The surface this nanobody covers is a stretch of strand on a putative nucleotidyltransferase from Thermococci, flanked by loops and helices. It is rich in acidic side chains, with greasy patches between them. Everything said here about structure and binding is a model's prediction; no assay has measured any of it.

Target sequence: MLNDIIKCIKNKIEKNEKLKDELYSLVLYGSAVRGDFIKGVSDLDFFAVVKTEDKILPSLKEILEKCTKDIDAVEVDVAWEFLKNLDGLFNKGVPFKFLTVYQEDFIKNHVVIYGRI
Starting nanobody: QVQLVESGGGLVQAGDSLRLSCAASGRTFSRYNMGWFRQALGKEREFVAVIGGSGGSTYYTDSVKGRFTISRDNAKNTVYLQMNSLKPEDTAVYYCARALVIRYGLSTPESDYGYWGQGTQVTVSS

Predicted starting complex, target first:
Amino acid sequence: MLNDIIKCIKNKIEKNEKLKDELYSLVLYGSAVRGDFIKGVSDLDFFAVVKTEDKILPSLKEILEKCTKDIDAVEVDVAWEFLKNLDGLFNKGVPFKFLTVYQEDFIKNHVVIYGRI
Amino acid sequence: QVQLVESGGGLVQAGDSLRLSCAASGRTFSRYNMGWFRQALGKEREFVAVIGGSGGSTYYTDSVKGRFTISRDNAKNTVYLQMNSLKPEDTAVYYCARALVIRYGLSTPESDYGYWGQGTQVTVSS
Repeated sequence: MLNDIIKCIKNKIEKNEKLKDELYSLVLYGSAVRGDFIKGVSDLDFFAVVKTEDKILPSLKEILEKCTKDIDAVEVDVAWEFLKNLDGLFNKGVPFKFLTVYQEDFIKNHVVIYGRI
Repeated sequence: QVQLVESGGGLVQAGDSLRLSCAASGRTFSRYNMGWFRQALGKEREFVAVIGGSGGSTYYTDSVKGRFTISRDNAKNTVYLQMNSLKPEDTAVYYCARALVIRYGLSTPESDYGYWGQGTQVTVSS
């Protein structure tokens, strides 16, 4: 199940030259990883690290929706950040405050779909 | 899918106030930037205001600062635009929008928004 989704996502990213060039990493986290996902109720939560060009995000979200449509998630949520901003990921109110809220769950419960953290 | 429905528009006189509402669908409403845009007859749609996810950081175009207030009620999945001291120049169709993706920073350019309401007309007569 998850392996099939990962294969779908990787294949579609590799066929898109801009995504291949600009996407540094893609991570699945949240209820789908913790094992408390509920069809028709839960969202699918992805976190994307982008090198320099955020105009790839609409294409990425479309790929994620296509590859996961059989999971019956309420929404595919994509959170994201530029790679250069990851050094500022702290509780100091820097641009990456998203991970401050989800940091412990993300650290414990994630799957790297593409690239590396 | 995400749907946005605006309400609260109407015909008012200069100096009056109006409150626009935007009801949003979706379970993760609180995580997304929400914005208001407006389009006057014969003009390009322009940014008015944005409120960030969770904490309600806000930003306004210069012409409405001090007169308009954007707010959100995450329990009701609703965003509001309180418009005070209305001027004829504020006459436009007002659109509610939700950001396509989740980010910390505030989204002001129209291209950051993936979902739009149908719009509500605000007309301010002198």

Residues are numbered sequentially along each chain. In the starting design, two of the nanobody's variable loops do the work. In the first, CDR1, Arg31 forms salt bridges with the target's Asp45 and Asp77, while Arg27, Thr28 and Tyr32 sit close by. In the third, CDR3, Ile102 pairs backbone to backbone with the target's Val78 and Trp80, Val101 packs beside it, Leu100 rests on Pro58 and Lys61, and Arg98 forms a salt bridge with Glu75. The starting nanobody is the first working design.

### Step 1: Arg31

The swap is isoleucine in place of Arg31, in CDR1. Predicted affinity is lower, so the working design stays as it is. Arg31 holds the target's Asp45 and Asp77 by salt bridges, hydrogen-bonds to Tyr29 and packs against Tyr102. The model finds no placement for isoleucine that it trusts, but an uncharged side chain cannot form those salt bridges, which probably accounts for the loss.

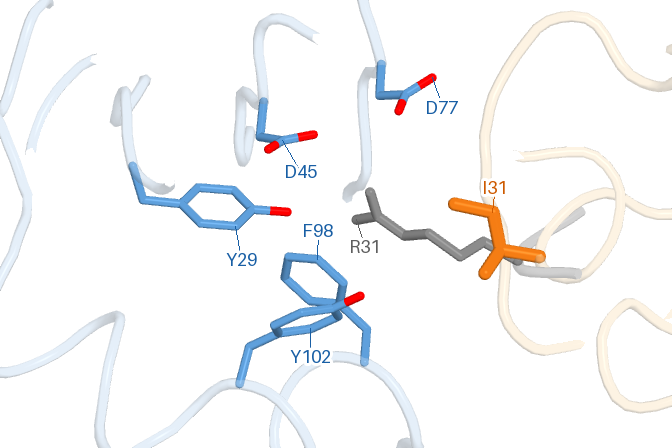
Isoleucine (orange) in place of Arg31 (gray), near the target's Tyr29, Asp45, Asp77, Phe98 and Tyr102 (blue). The close-ups each come from a single predicted structure, whose polar contacts are dashed; the description keeps to bonds found in a majority of the models.

### Step 2: Arg27

Here tyrosine goes in place of Arg27, also in CDR1. The variant is predicted to bind far worse and is dropped. The arginine side chain hydrogen-bonds to the backbone of the target's Val41 and packs on Val41 and Val74. Tyrosine's new contacts are uncertain. Its bulky, rigid ring may fit poorly here, though the contacts alone do not explain so large a drop.

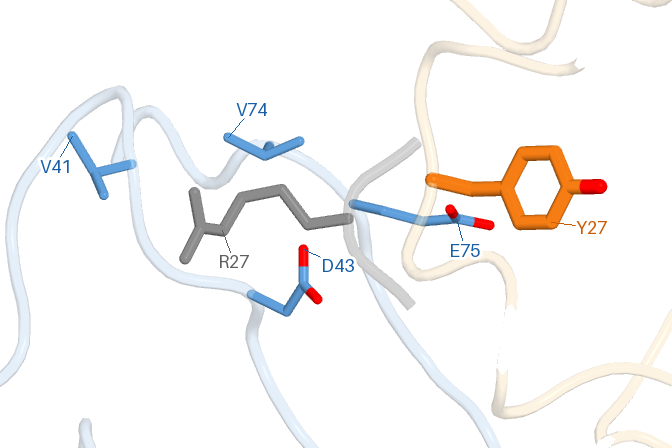
Tyrosine in place of Arg27, laid onto the earlier design's pose, with the target's Val41, Asp43, Val74 and Glu75.

### Step 3: Tyr104

Tryptophan in place of Tyr104 changes the far part of CDR3. Predicted affinity is lower, and the working design is kept. Tyr104 has only a packing contact with the target's Lys97. Where tryptophan would settle is unclear; its larger aromatic surface perhaps finds no good home beside this charged residue.

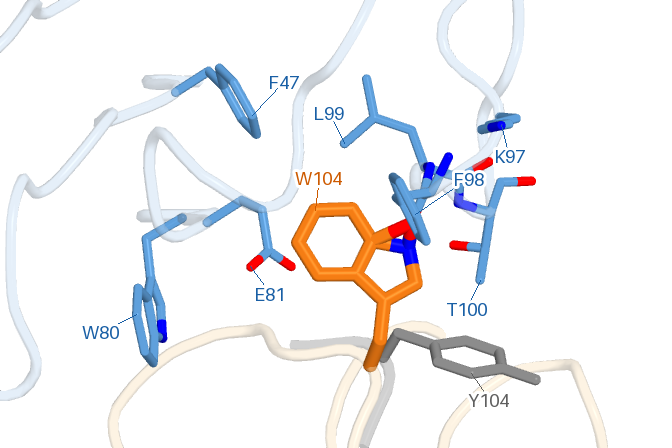
Tryptophan in place of Tyr104, with the target's Phe47, Trp80, Glu81, Lys97, Phe98, Leu99 and Thr100.

### Step 4: Arg103

This swap puts glycine in place of Arg103, the CDR3 residue that lies against the target's Trp80. The result is predicted to bind worse and goes no further. Glycine has no side chain, so it can offer neither arginine's packing surface nor its positive charge. That is a likely reason for the loss, although the modelled pose is not reliable.

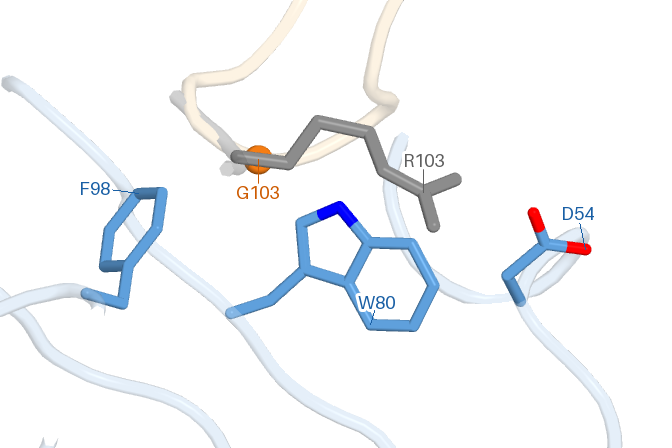
Glycine in place of Arg103, with the target's Asp54, Trp80 and Phe98.

### Step 5: Arg27 and Tyr115

Two swaps come together: isoleucine in place of Arg27 and isoleucine in place of Tyr115, late in CDR3. Predicted affinity is lower, and neither is carried forward. Arg27 keeps its hydrogen bond to the backbone of the target's Val41 in the working design, while Tyr115 only grazes Lys61 and Glu75. Isoleucine's side chain cannot hydrogen-bond, which may hurt at position 27, but the pair cannot be separated and the new pose is unsure.

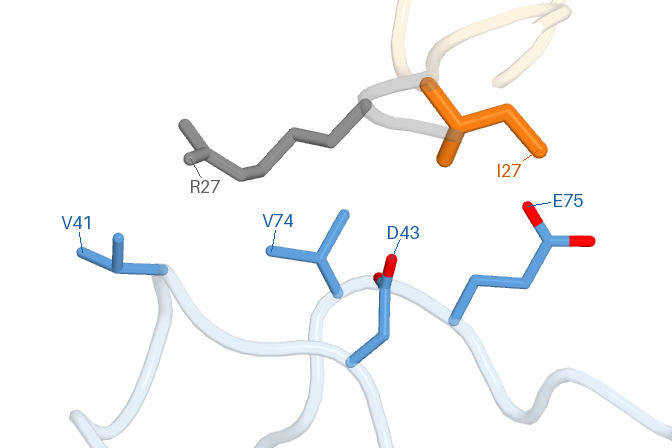
Isoleucine in place of Arg27, laid onto the earlier design's pose, with the target's Val41, Asp43, Val74 and Glu75.

### Step 6: Ile102 and Arg103

Valine in place of Ile102 is paired with tyrosine in place of Arg103. The double variant is predicted to bind far worse, leaving the working design unchanged. Ile102 packs on the target's Asp77 and Ala79 and pairs through its backbone with Val78 and Trp80; Arg103 covers Trp80. Valine is slightly smaller and tyrosine lacks arginine's charge, so either could contribute. With no dependable pose, the blame cannot be divided.

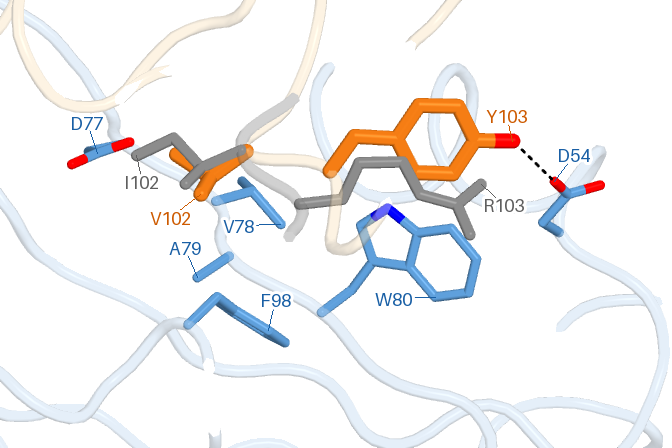
Valine in place of Ile102 and tyrosine in place of Arg103, with the target's Asp54, Asp77, Val78, Ala79, Trp80 and Phe98.

### Step 7: Tyr104

Arginine takes the place of Tyr104. Predicted affinity is higher, and this becomes the working design. The old tyrosine packs on the target's Lys97; the new arginine instead forms a salt bridge with Glu81 and packs on Phe98. The gain plausibly comes from setting a positive charge against an acidic residue.

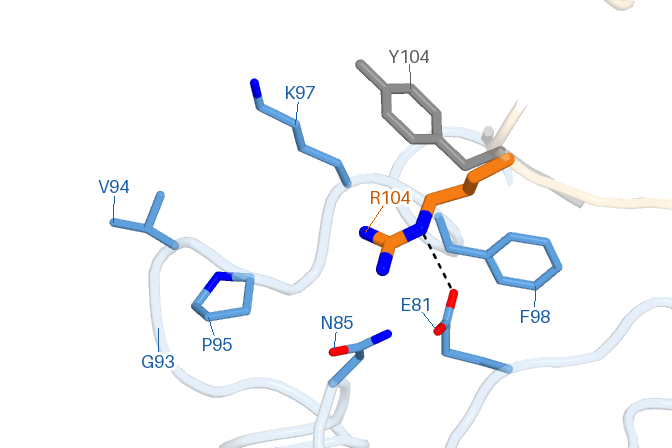
Arginine in place of Tyr104, with the target's Glu81, Asn85, Gly93, Val94, Pro95, Lys97 and Phe98.

### Step 8: Tyr32

Next, serine goes in place of Tyr32 in CDR1. It is predicted to bind far worse, so Arg104 stays and this swap does not. Tyr32 both hydrogen-bonds to the target's Asp77 and packs on it. Serine keeps a hydroxyl but loses the aromatic ring, which suggests that the hydroxyl alone is not enough. The model is not sure where the serine sits.

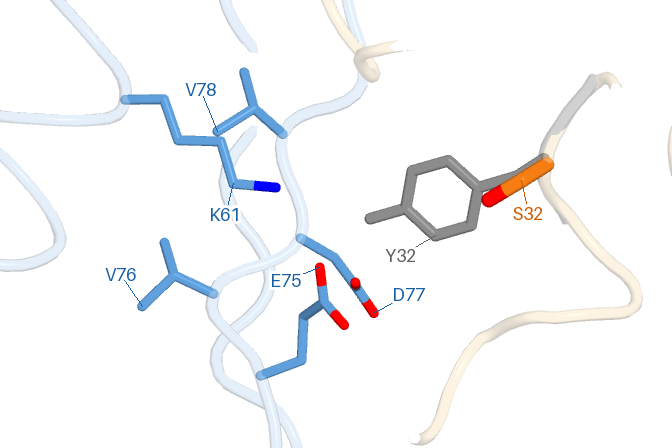
Serine in place of Tyr32, laid onto the earlier design's pose, with the target's Lys61, Glu75, Val76, Asp77 and Val78.

### Step 9: Thr28

Serine in place of Thr28 removes a single methyl group from CDR1. The variant is predicted to bind better and becomes the working design. The threonine packs on the target's Asp43 and Asp77, whereas the serine hydrogen-bonds to both. Its neighbor Tyr32 also gains a hydrogen bond to Glu75. The smaller side chain may let the hydroxyl approach the acidic pair more easily.

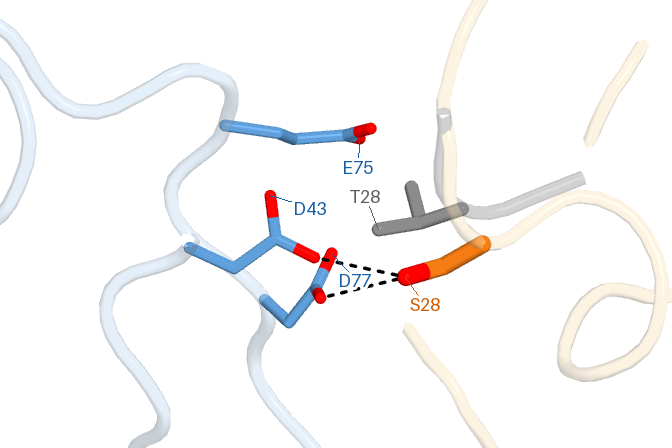
Serine in place of Thr28, with the target's Asp43, Glu75 and Asp77.

### Step 10: Tyr32 and Ile102

This step joins tryptophan in place of Tyr32 with leucine in place of Ile102. Predicted affinity is far lower, and the working design stands. Tyr32 now hydrogen-bonds to the target's Glu75 and Asp77, and Ile102 packs on Asp77, Ala79 and Phe98 while pairing with the strand. Tryptophan lacks tyrosine's hydroxyl, and leucine is shaped differently from isoleucine. Either may matter; no trustworthy pose tells them apart.

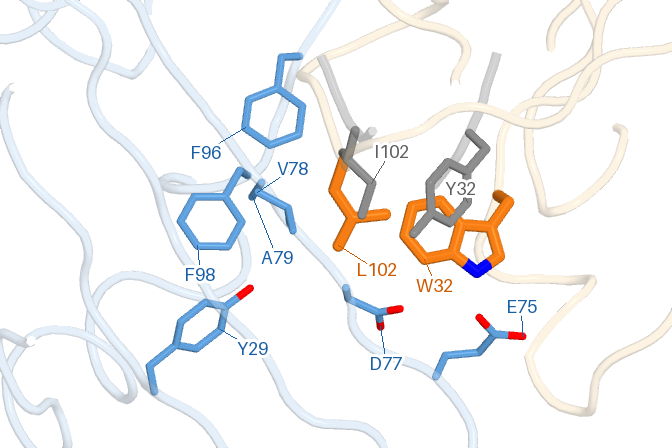
Tryptophan in place of Tyr32 and leucine in place of Ile102, with the target's Tyr29, Glu75, Asp77, Val78, Ala79, Phe96 and Phe98.

### Step 11: Arg98 and Ile102

Lysine in place of Arg98 arrives with valine in place of Ile102. Together they are predicted to bind far worse and are set aside. Arg98 forms a salt bridge with the target's Glu75 despite lying near the like-charged Lys61. Lysine keeps the positive charge, so loss of charge cannot be the reason. Valine's smaller greasy surface may be part of it, but the variant's contacts remain unresolved.

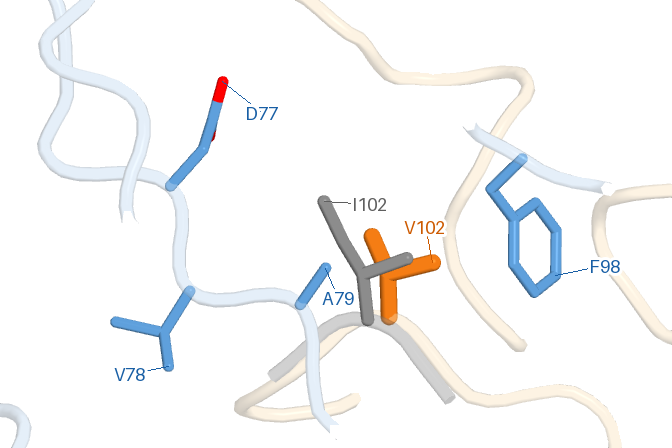
Valine in place of Ile102, laid onto the earlier design's pose, with the target's Asp77, Val78, Ala79 and Phe98.

### Step 12: Tyr32

Histidine in place of Tyr32 is tried alone. Predicted affinity is far lower, and tyrosine remains. The working design uses this residue to hydrogen-bond to the target's Glu75 and Asp77. Histidine is also aromatic and polar, but it is smaller and has no hydroxyl, a combination that may serve this site poorly. Its own contacts cannot be read with confidence.

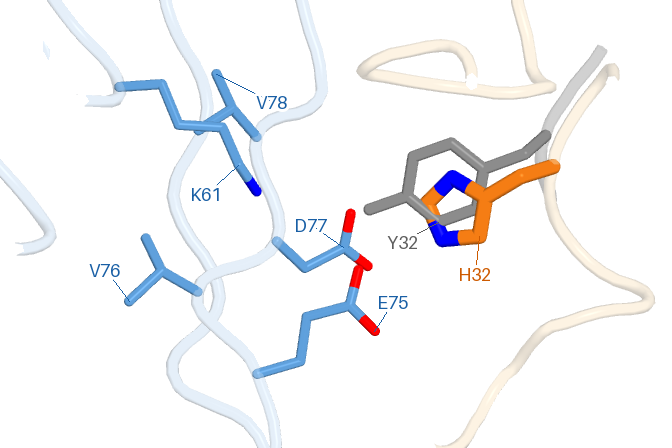
Histidine in place of Tyr32, with the target's Lys61, Glu75, Val76, Asp77 and Val78.

### Step 13: Tyr115

The swap is glutamine in place of Tyr115. It is predicted to bind far worse, and the working design is retained. Tyr115 makes only marginal contact with the target's Lys61, Glu65 and Glu75, and glutamine makes no lasting contact at all. The whole pose moves: Arg27 no longer packs on Val74, and Tyr32 loses its hydrogen bond to Glu75. Why one peripheral residue has so large an effect is not clear from the contacts.

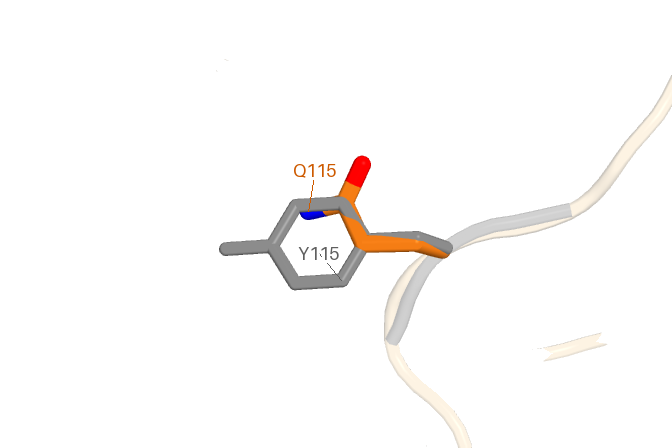
Glutamine in place of Tyr115, with the old binder laid onto the new pose; no target residue is close enough to be drawn.

### Step 14: Leu100 and Arg103

Phenylalanine in place of Leu100 is combined with serine in place of Arg103. Predicted affinity is far lower, so both are left behind. Phenylalanine still packs on the target's Pro58 and keeps the backbone hydrogen bond to Lys61, but no longer packs on Lys61. Serine, probably too short to reach, loses Trp80. Ile102 gives up its backbone pairing with Trp80, and new packing by Ile102 on Val78 and by Arg104 on Trp80 and Glu81 does not make up for it.

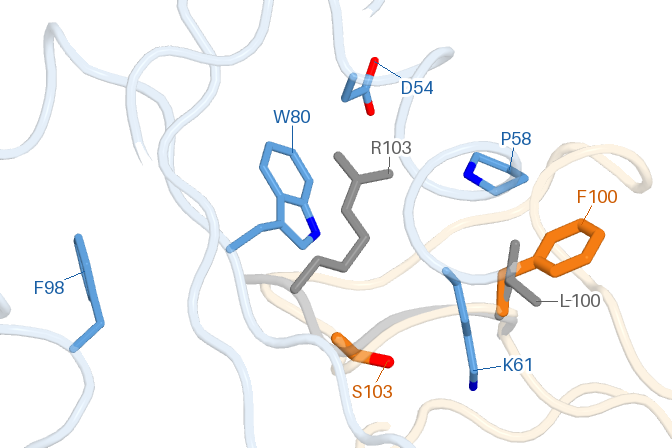
Phenylalanine in place of Leu100 and serine in place of Arg103, with the target's Asp54, Pro58, Lys61, Trp80 and Phe98.

### Step 15: Arg103

Phenylalanine in place of Arg103 is tested on its own. It is predicted to bind far worse and is not kept. Yet phenylalanine still packs on the target's Trp80, Ile102 gains packing on Val78, and Arg104 gains packing on Glu81. The contacts therefore do not explain the result. The missing positive charge is one possible reason, since this surface is largely acidic.

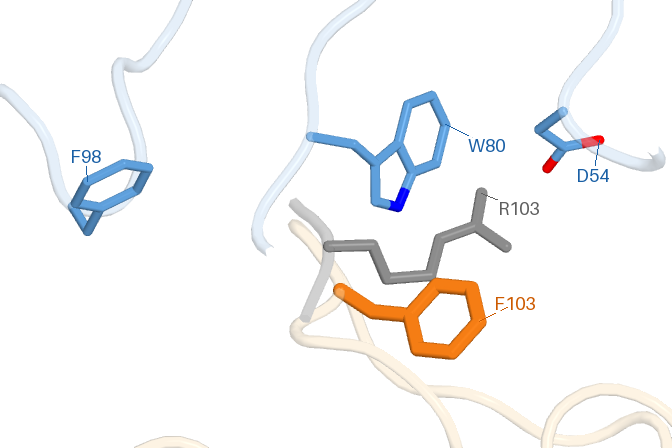
Phenylalanine in place of Arg103, with the target's Asp54, Trp80 and Phe98.

### Step 16: Arg27 and Arg103

Asparagine in place of Arg27 comes with lysine in place of Arg103. The pair is predicted to bind better and becomes the working design. Asparagine keeps the side-chain hydrogen bond to the backbone of the target's Val41 and the packing on Val74, and adds a hydrogen bond to Asp43 and packing there. Lysine keeps both the positive charge and the packing on Trp80. The new polar contact with Asp43 is a plausible source of the gain, but the two swaps are never tested apart.

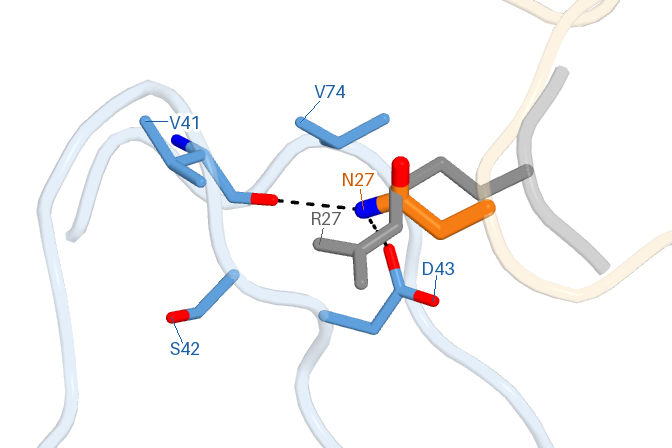
Asparagine in place of Arg27, with the target's Val41, Ser42, Asp43 and Val74.

### Step 17: Leu100 and Lys103

Serine in place of Leu100 is joined to isoleucine in place of Lys103. Predicted affinity is far lower, and the working design holds. Leu100 packs on the target's Pro58 and Lys61, and Lys103 packs on Trp80. Serine gives up greasy surface and isoleucine gives up charge; both losses may count, but the model offers no firm pose to weigh them.

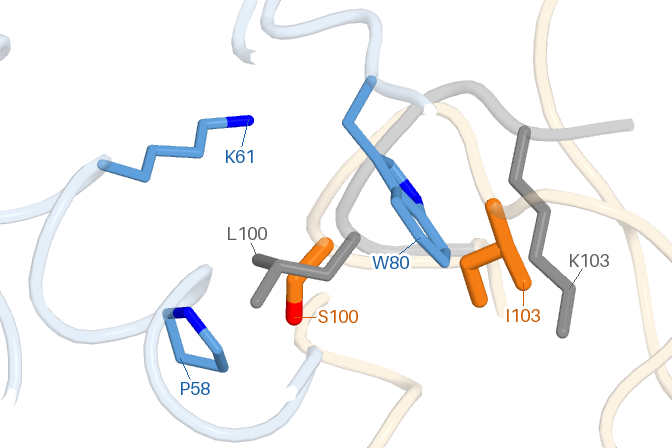
Serine in place of Leu100 and isoleucine in place of Lys103, with the target's Pro58, Lys61 and Trp80.

### The best design

The overall best is the design from step 16, carrying Asn27, Ser28, Lys103 and Arg104. It is predicted to bind far better than the starting nanobody, with moderate confidence in its modelled interface.

Final design: QVQLVESGGGLVQAGDSLRLSCAASGNSFSRYNMGWFRQALGKEREFVAVIGGSGGSTYYTDSVKGRFTISRDNAKNTVYLQMNSLKPEDTAVYYCARALVIKRGLSTPESDYGYWGQGTQVTVSS

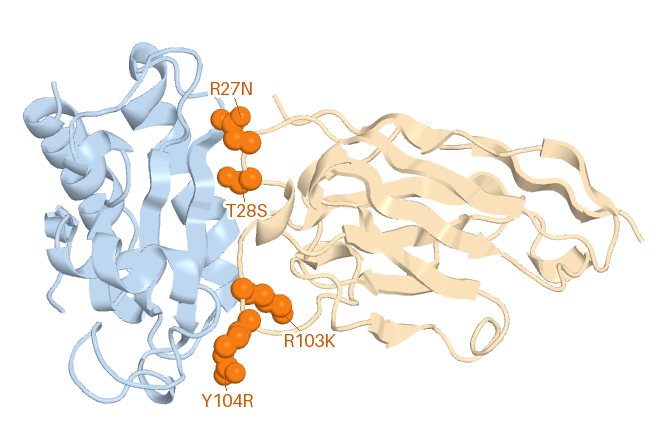
The whole final complex, target pale blue and binder pale orange, with the side chains that differ from the start as orange spheres.

### What this target wants from a binder

The predictions favor a CDR1 that meets the target's acidic residues with polar or positive side chains. Arginine suits position 31, facing Asp45 and Asp77, and isoleucine does not. Tyrosine suits position 32: serine and histidine each fare far worse alone, as does tryptophan alongside another swap. Small hydrogen-bonding residues look good at 28, where serine improves on threonine, and at 27, where asparagine's benefit is shared with Lys103.

In CDR3, the predictions favor keeping the greasy Leu100 and Ile102 against the target, though every replacement there was tested with a partner. Arg98 also looks worth keeping, on equally shared evidence. Position 103 seems to want a long, positive side chain over Trp80: every uncharged replacement loses, and phenylalanine shows that packing alone does not suffice. Position 104 favors arginine, which can reach Glu81, over tyrosine or tryptophan. Tyr115 is best left alone, even though its contacts hardly show why.

Above all, the predictions warn against trading charge for grease beside the acidic residues, and against judging a swap only by the contacts it keeps.